# Tuning a minibinder against a bacterial DUF35 protein

The target is a bacterial protein containing a DUF35 domain. Its site consists mainly of β-strands and neighbouring loops, which a 66-residue minibinder met chiefly with its third and fourth strands.

Target sequence: MPDDPAEPPRLLGSRCEDCGEHFFPRRAVCAKCLSERMADVLLGPRGTLYSYTFVHFPLFGSTRVEHIGYGVGQVDLPEGPRVQLPLAGRQEDYRVGLPVEAELEPLREEGGQEIVIIRFRPVASS

Starting binder: EIRFEAELLRKDENRLFVRLRLFDPDGRLLNSIFFPVPASVSEISGTIVAKDRDGRERRFDFRRRL

Folding the sequences together gives this model.
């Protein structure tokens, strides 16, 4: 399958116009200096994996359990915020410190519209 | 010793909302995550991976009844 040249998504956050601190998700009040002068800003799309967790749930009624689960990552963005989002792929794809990049993942359709989520994936090294 | 807490925060019709927290021996929070699981789930397992305050990667395997 050919790669899609589409630009990766970015995260909508806030920048305090008084102290310059960045936040995700958006805030009406700066958590650092209490200013209300907050501007919308796009963050990412790349970051550094700070920590991660993979969670699994056994299926009922089977001694040969099929794993259902997913990964969640805490990612440091270059703008400062640490954000939590789902991870693509498997636990073996990750290590602390790994460069990651945001992507859109289709979740479901409602009312004829596609619902998507943002998740991180490893940055391709080659 | 690393300390682990799992907490059921709330549930709705289809989901349980769970928070996991991991603390170092000094009581410092190393990791805190919040995630949904299907409401029918009675037990979760998995692995938390984070760096401790010395920069060493720590892996914590867990199993917890909800």
């Amino acid at each position: 399958m050919p790669d899609d040249p589409a630009e990766p998504p970015r995260l909508l956050g806030s920048r305090c116009e008084d102290c310059g601190e960045h936040f995700f998700p958006r805030r009406a009040v700066c958590a650092k200096c209490l200013s209300e002068r907050m501007a919308d800003v796009l963050l990412g799309p790349r970051g550094t994996l700070y920590s991660y967790t993979f969670v699994h749930f056994p299926l009922f009624g089977s001694t040969r359990v099929e794993h259902i689960g997913y990964g969640v990552g805490q990612v440091d963005l270059p703008e400062g915020p640490r954000v939590q989002l789902p991870l693509a792929g498997r636990q073996e794809d990750y290590r602390v410190g790994l460069p990651v990049e945001a992507e859109l993942e289709p979740l479901r359709e409602e009312g004829g519209q596609e619902i998507v989520i943002i998740r991180f994936r490893p940055v391709a090294s080659s | 010793e690393i300390r682990f807490e799992a907490e059921l925060l709330r549930k709705d019709e289809n989901r349980l909302f769970v928070r996991l927290r991991l603390f170092d021996p000094d009581g410092r929070l190393l990791n805190s995550i919040f995630f949904p699981v299907p409401a029918s789930v009675s037990e979760i397992s998995g692995t938390i991976v984070a760096k401790d305050r010395d920069g060493r990667e720590r892996r914590f395997d867990f199993r917890r009844r909800l």

Every structure here was predicted, and the binding outcomes were computed from those models rather than measured.

At the start, binder Ser45, Thr47 and Val49 paired backbone to backbone with target His56, Phe54 and Tyr52, while binder Ile33 and Phe35 packed around target Thr53 and Val55. Mutated positions below are always the binder's, and each design is compared with the working design, the best up to that point.

## Design 1: T47V and R59E

Predicted affinity stayed about level. Val47, similar in shape to threonine, kept the backbone pairing with target Phe54 and the packing on Gln91, so the hydroxyl seemed dispensable. Position 59 only grazed the target with either charge. The starting binder remained the working design.

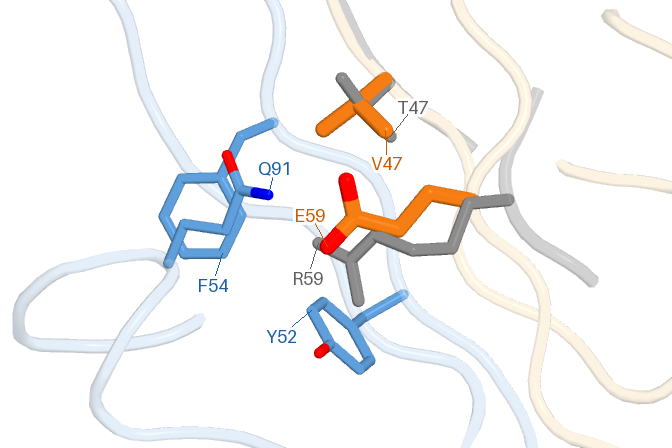
T47V and R59E near target Tyr52, Phe54 and Gln91, with old side chains gray, new ones orange and target residues blue. These views use one predicted model apiece and draw its polar contacts as dashes; the description keeps to bonds found in a majority of the models.

## Design 2: L30F and G46N

Computed binding went down. Phe30 lost leucine's faint contact with target Tyr50. Asn46 hydrogen-bonded to target Thr53 and packed on Val55, but binder Ile44 lost its own hold on Val55. A side chain in place of glycine may have crowded the area, though L30F could also have contributed. Both were dropped.

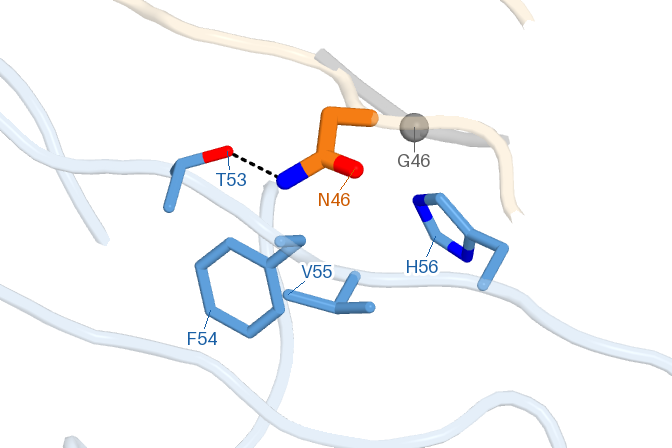
G46N beside target Thr53, Phe54, Val55 and His56.

## Design 3: I33F, F35L and P36V

This variant was predicted to bind more tightly. Ile33 had packed only on target Thr53, whereas Phe33 also reached Ser51, Tyr52, Val72 and Gln74. Leu35 stayed on target Val55 and traded Tyr70 for Val72, and Val36 preserved the backbone hydrogen bond to Tyr70. Nearby, the backbone of binder Thr47 switched from target Phe54 to Thr53.

The broad ring at 33 plausibly covered this partly hydrophobic surface better, but no mutation was tested alone. All three entered the working design.

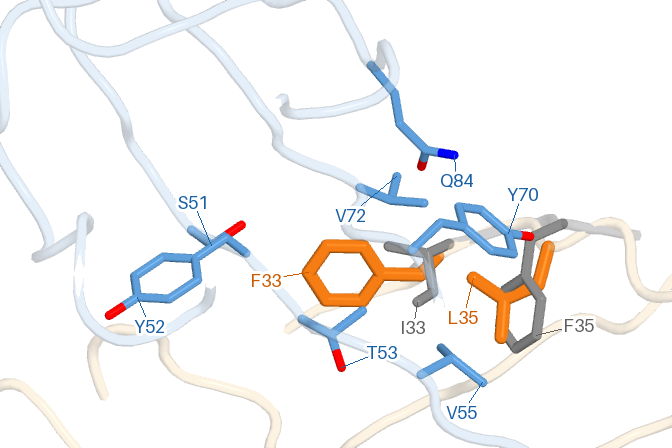
I33F and F35L among target Ser51, Tyr52, Thr53, Val55, Tyr70 and Val72.

## Design 4: I48F and E57Q

The modelled interaction got weaker. Phe48 made no more than isoleucine's marginal contact with target Tyr52 and Thr53, and Gln57 retained glutamate's packing and hydrogen bond at Val96. Binder Phe33 even gained contacts, so the contacts don't explain the decline. The pair was discarded.

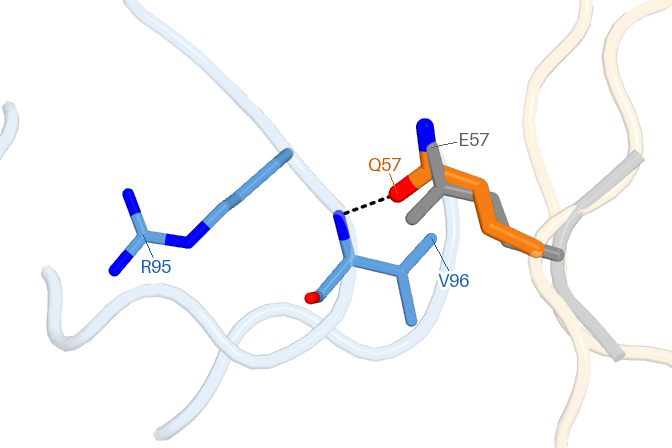
E57Q next to target Arg95 and Val96.

## Design 5: L35R and E57G

Predicted affinity fell sharply, and the binder could no longer be placed reliably. Leu35 had rested on target Val55 and Val72, an unlikely home for a charged arginine. Glycine also removed the side chain that had met target Val96, and it tends to destabilize strands. Either could have been responsible, and neither was kept.

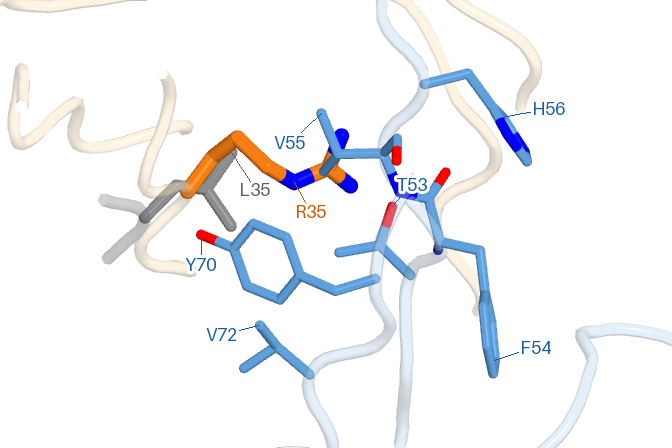
L35R, laid onto the earlier design's pose, near target Thr53, Val55, Tyr70 and Val72.

## Design 6: F34T and T47A

Computed binding hardly moved. Thr34 and Ala47 maintained the hydrogen bonds to target Gln84 and Thr53, respectively. Both bonds involved backbone, which probably explains why smaller side chains were tolerated. The working design stood.

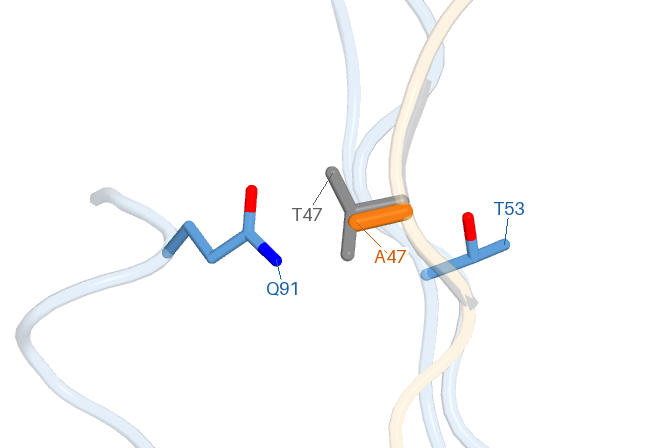
T47A with target Thr53 and Gln91.

## Design 7: L35S, E43K and K51R

The binder was predicted to bind more weakly. Small, polar Ser35 merely brushed target Val55 and Tyr70, giving up leucine's packing, and binder Ile44 lost contact with target Phe57. Position 43 stayed peripheral, and Arg51 lay on target Val96 as lysine had. Lost hydrophobic contact is the likeliest cause, though it was not isolated. The set was rejected.

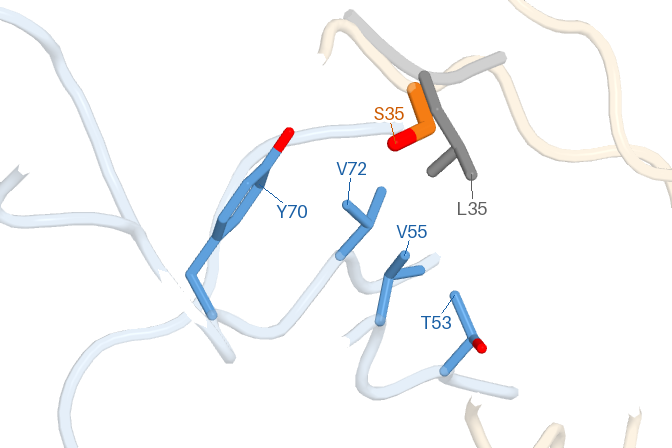
L35S facing target Thr53, Val55, Tyr70 and Val72.

## Design 8: L35Y, S45D and G46E

The modelled interaction became far weaker, with no trustworthy pose. Tyrosine put a larger, more polar group where leucine had met target Val55 and Val72. The other mutations placed adjacent negative charges on the strand that had paired with target His56. Any of these might have disrupted the fit, and none was carried forward.

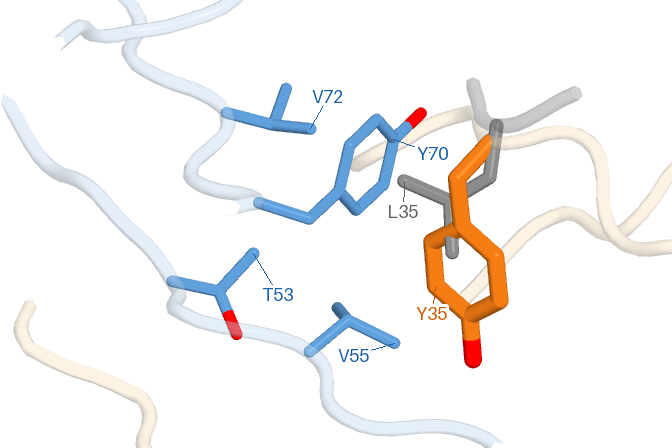
L35Y with target Thr53, Val55, Tyr70 and Val72.

## Design 9: S32Q and R59Y

Predicted affinity was essentially unchanged. Gln32 made the same backbone hydrogen bond to target Gln74 as serine. Tyr59 found no stable contact, but arginine had only skimmed target Tyr52 and Gln91, leaving little to lose. Neither mutation was adopted.

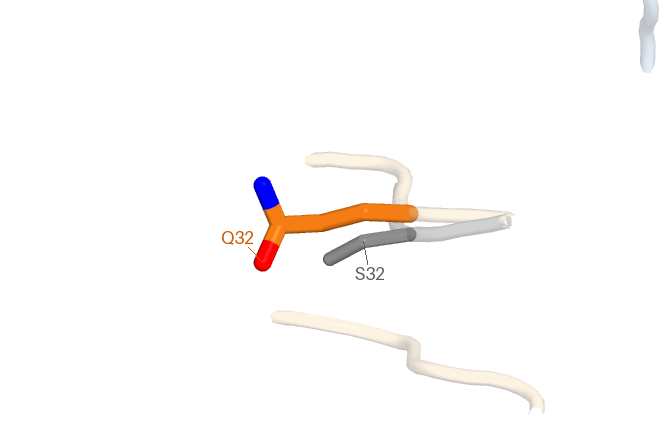
S32Q, with no target residue close enough to be drawn.

## Design 10: V41F and S45H

Computed binding held roughly steady. Phe41 packed on target Phe57 just as valine had, and His45 kept the backbone pairing with His56. The larger side chains found no new partners, and the working design stayed as it was.

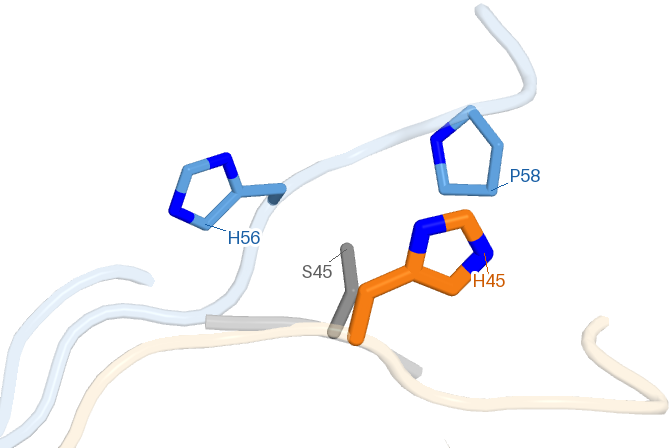
S45H alongside target His56 and Pro58.

## Design 11: S32R, F34L and A50V

This combination was predicted to bind about as tightly as before. Arg32 and Leu34 retained the backbone bonds to target Gln74 and Gln84, again suggesting that these side chains mattered little. Val50 packed on target Ser51, which alanine had hardly reached, without a net benefit. Nothing was retained.

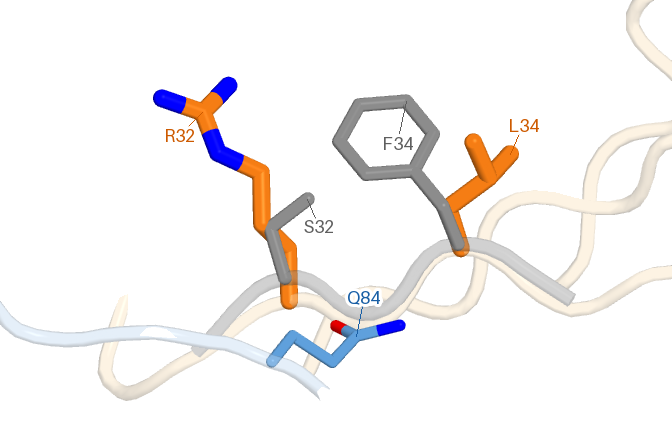
S32R and F34L near target Gln84.

## Design 12: E43Y, S45G and G46S

Computed binding went down steeply, and the model gave no dependable placement. Glu43 and Gly46 had made only light contact, while Ser45 had paired with target His56. A flexible glycine at 45 may have loosened that strand, or a side chain at 46 may have crowded it. All three were set aside.

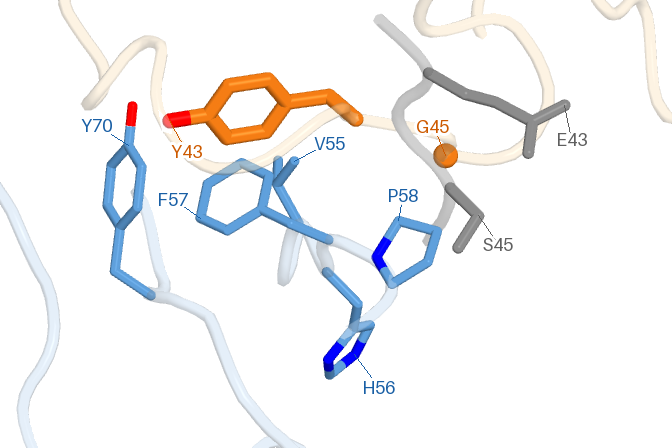
E43Y and S45G, laid onto the earlier design's pose, near target Val55, His56, Phe57 and Pro58.

## Design 13: V49Y and F62L

Predicted affinity fell. Tyr49 reproduced valine's pairing and packing with target Tyr52 and added nothing. Leu62 lost phenylalanine's slight contact with target Thr53, and binder Ile44 came off target Val55. The smaller residue at 62 may have given the interface less support. The working design was unchanged.

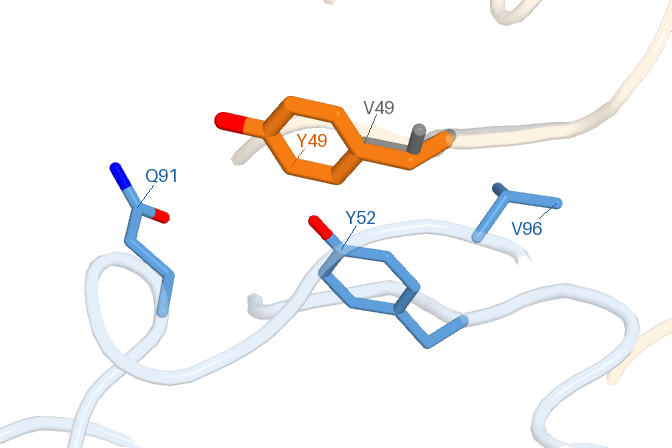
V49Y near target Tyr52, Gln91 and Val96.

## Design 14: V49Y and A50E

Here the modelled interaction got stronger. Tyr49 kept its hold on target Tyr52, added a backbone hydrogen bond to Ser51, and both packed on and hydrogen-bonded to Gln91. Glu50 packed on target Ser51, improving on alanine's faint contact, although binder Ile44 left target Phe57.

The same tyrosine had gained none of this alongside F62L, so its effect apparently depended on the accompanying mutation. This became the working design.

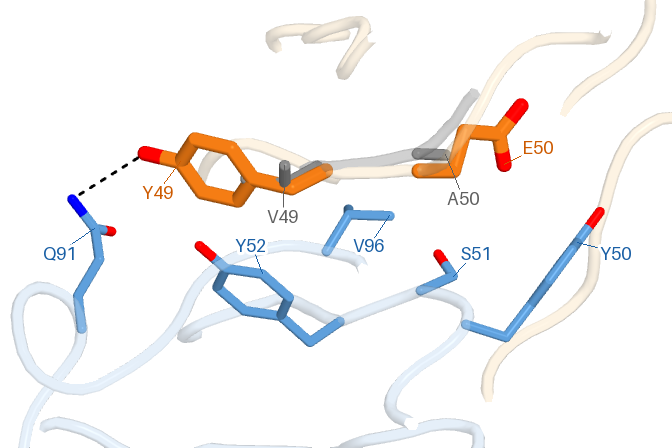
V49Y and A50E among target Tyr50, Ser51, Tyr52, Gln91 and Val96.

## Design 15: Y49V and K51P

Computed binding went up. Returning to Val49 surrendered the extra contacts with target Ser51 and Gln91 but preserved those with Tyr52. Pro51 packed on target Tyr50 as well as Val96, where lysine had reached only Val96, and binder Glu57 gained packing on target Arg95.

Proline's compact, rigid ring may have suited this nonpolar spot at the strand's end, and tyrosine at 49 was evidently not required. Both mutations were carried forward, along with Glu50.

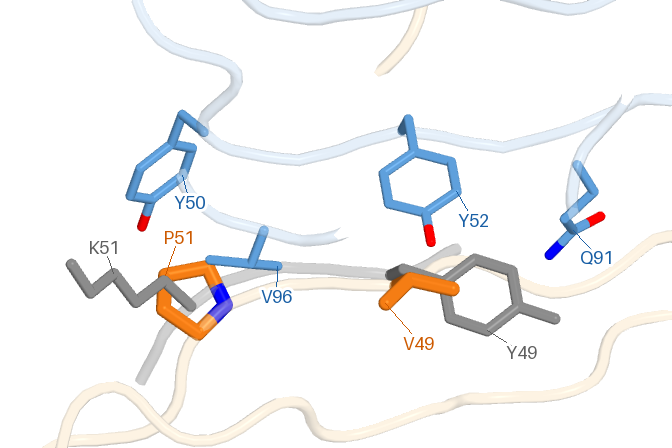
Y49V and K51P with target Tyr50, Tyr52, Gln91 and Val96.

## Design 16: S45W and I48S

The variant was predicted to bind more weakly. Trp45 kept the backbone pairing and added packing on target His56, Phe57 and Pro58, while Ser48 hydrogen-bonded to Thr53, which isoleucine had only grazed. These gains don't account for the outcome, though losing a hydrophobic, strand-favoring isoleucine might have unsettled the binder. Neither mutation was kept.

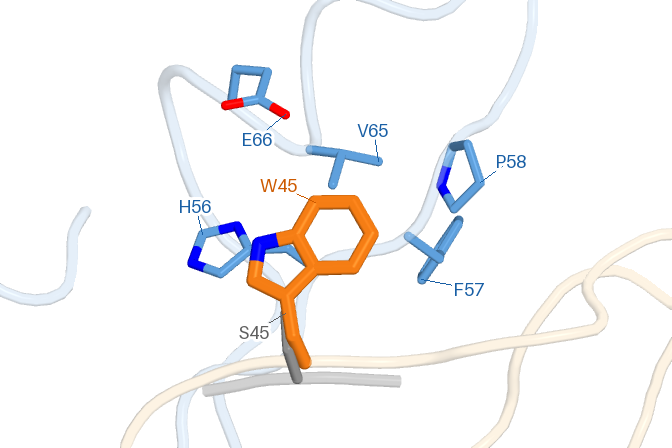
S45W near target His56, Phe57, Pro58, Val65 and Glu66.

## What this target wants from a binder

Design 15 was the best overall, with a confidently modelled interface and far higher predicted affinity than the start. It carried I33F, F35L, P36V, A50E and K51P.

Final binder: EIRFEAELLRKDENRLFVRLRLFDPDGRLLNSFFLVVPASVSEISGTIVEPDRDGRERRFDFRRRL

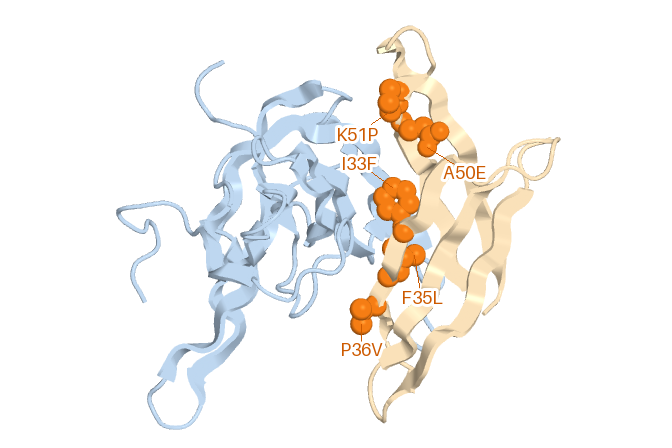
The final complex, with the target pale blue, the binder pale orange and side chains that differ from the start as orange spheres.

The predictions favor a binder strand paired with target Tyr52 to His56 through positions 45 to 49, with hydrophobic packing beside it. That meant aromatic Phe33 over target Thr53 and Val72, medium-sized Leu35 on Val55 and Val72, and Ile44 on Val55. Binder Val37, Pro38 and Val41 covered target Phe57. At the other end, the models favored Val49 on target Tyr52, Pro51 against Tyr50 and Val96, and Glu57 by Arg95 and Val96. Glu50 came with a predicted gain, but its own role was unclear.

Binder positions 32, 34 and 47 worked mainly through backbone and tolerated substitution, as did peripheral 59. The predictions argue against charged or polar residues at 35 and against replacing Gly46, Ile48 or Glu57, although each of those changes came with other mutations. Extra contacts alone did not reliably raise predicted affinity.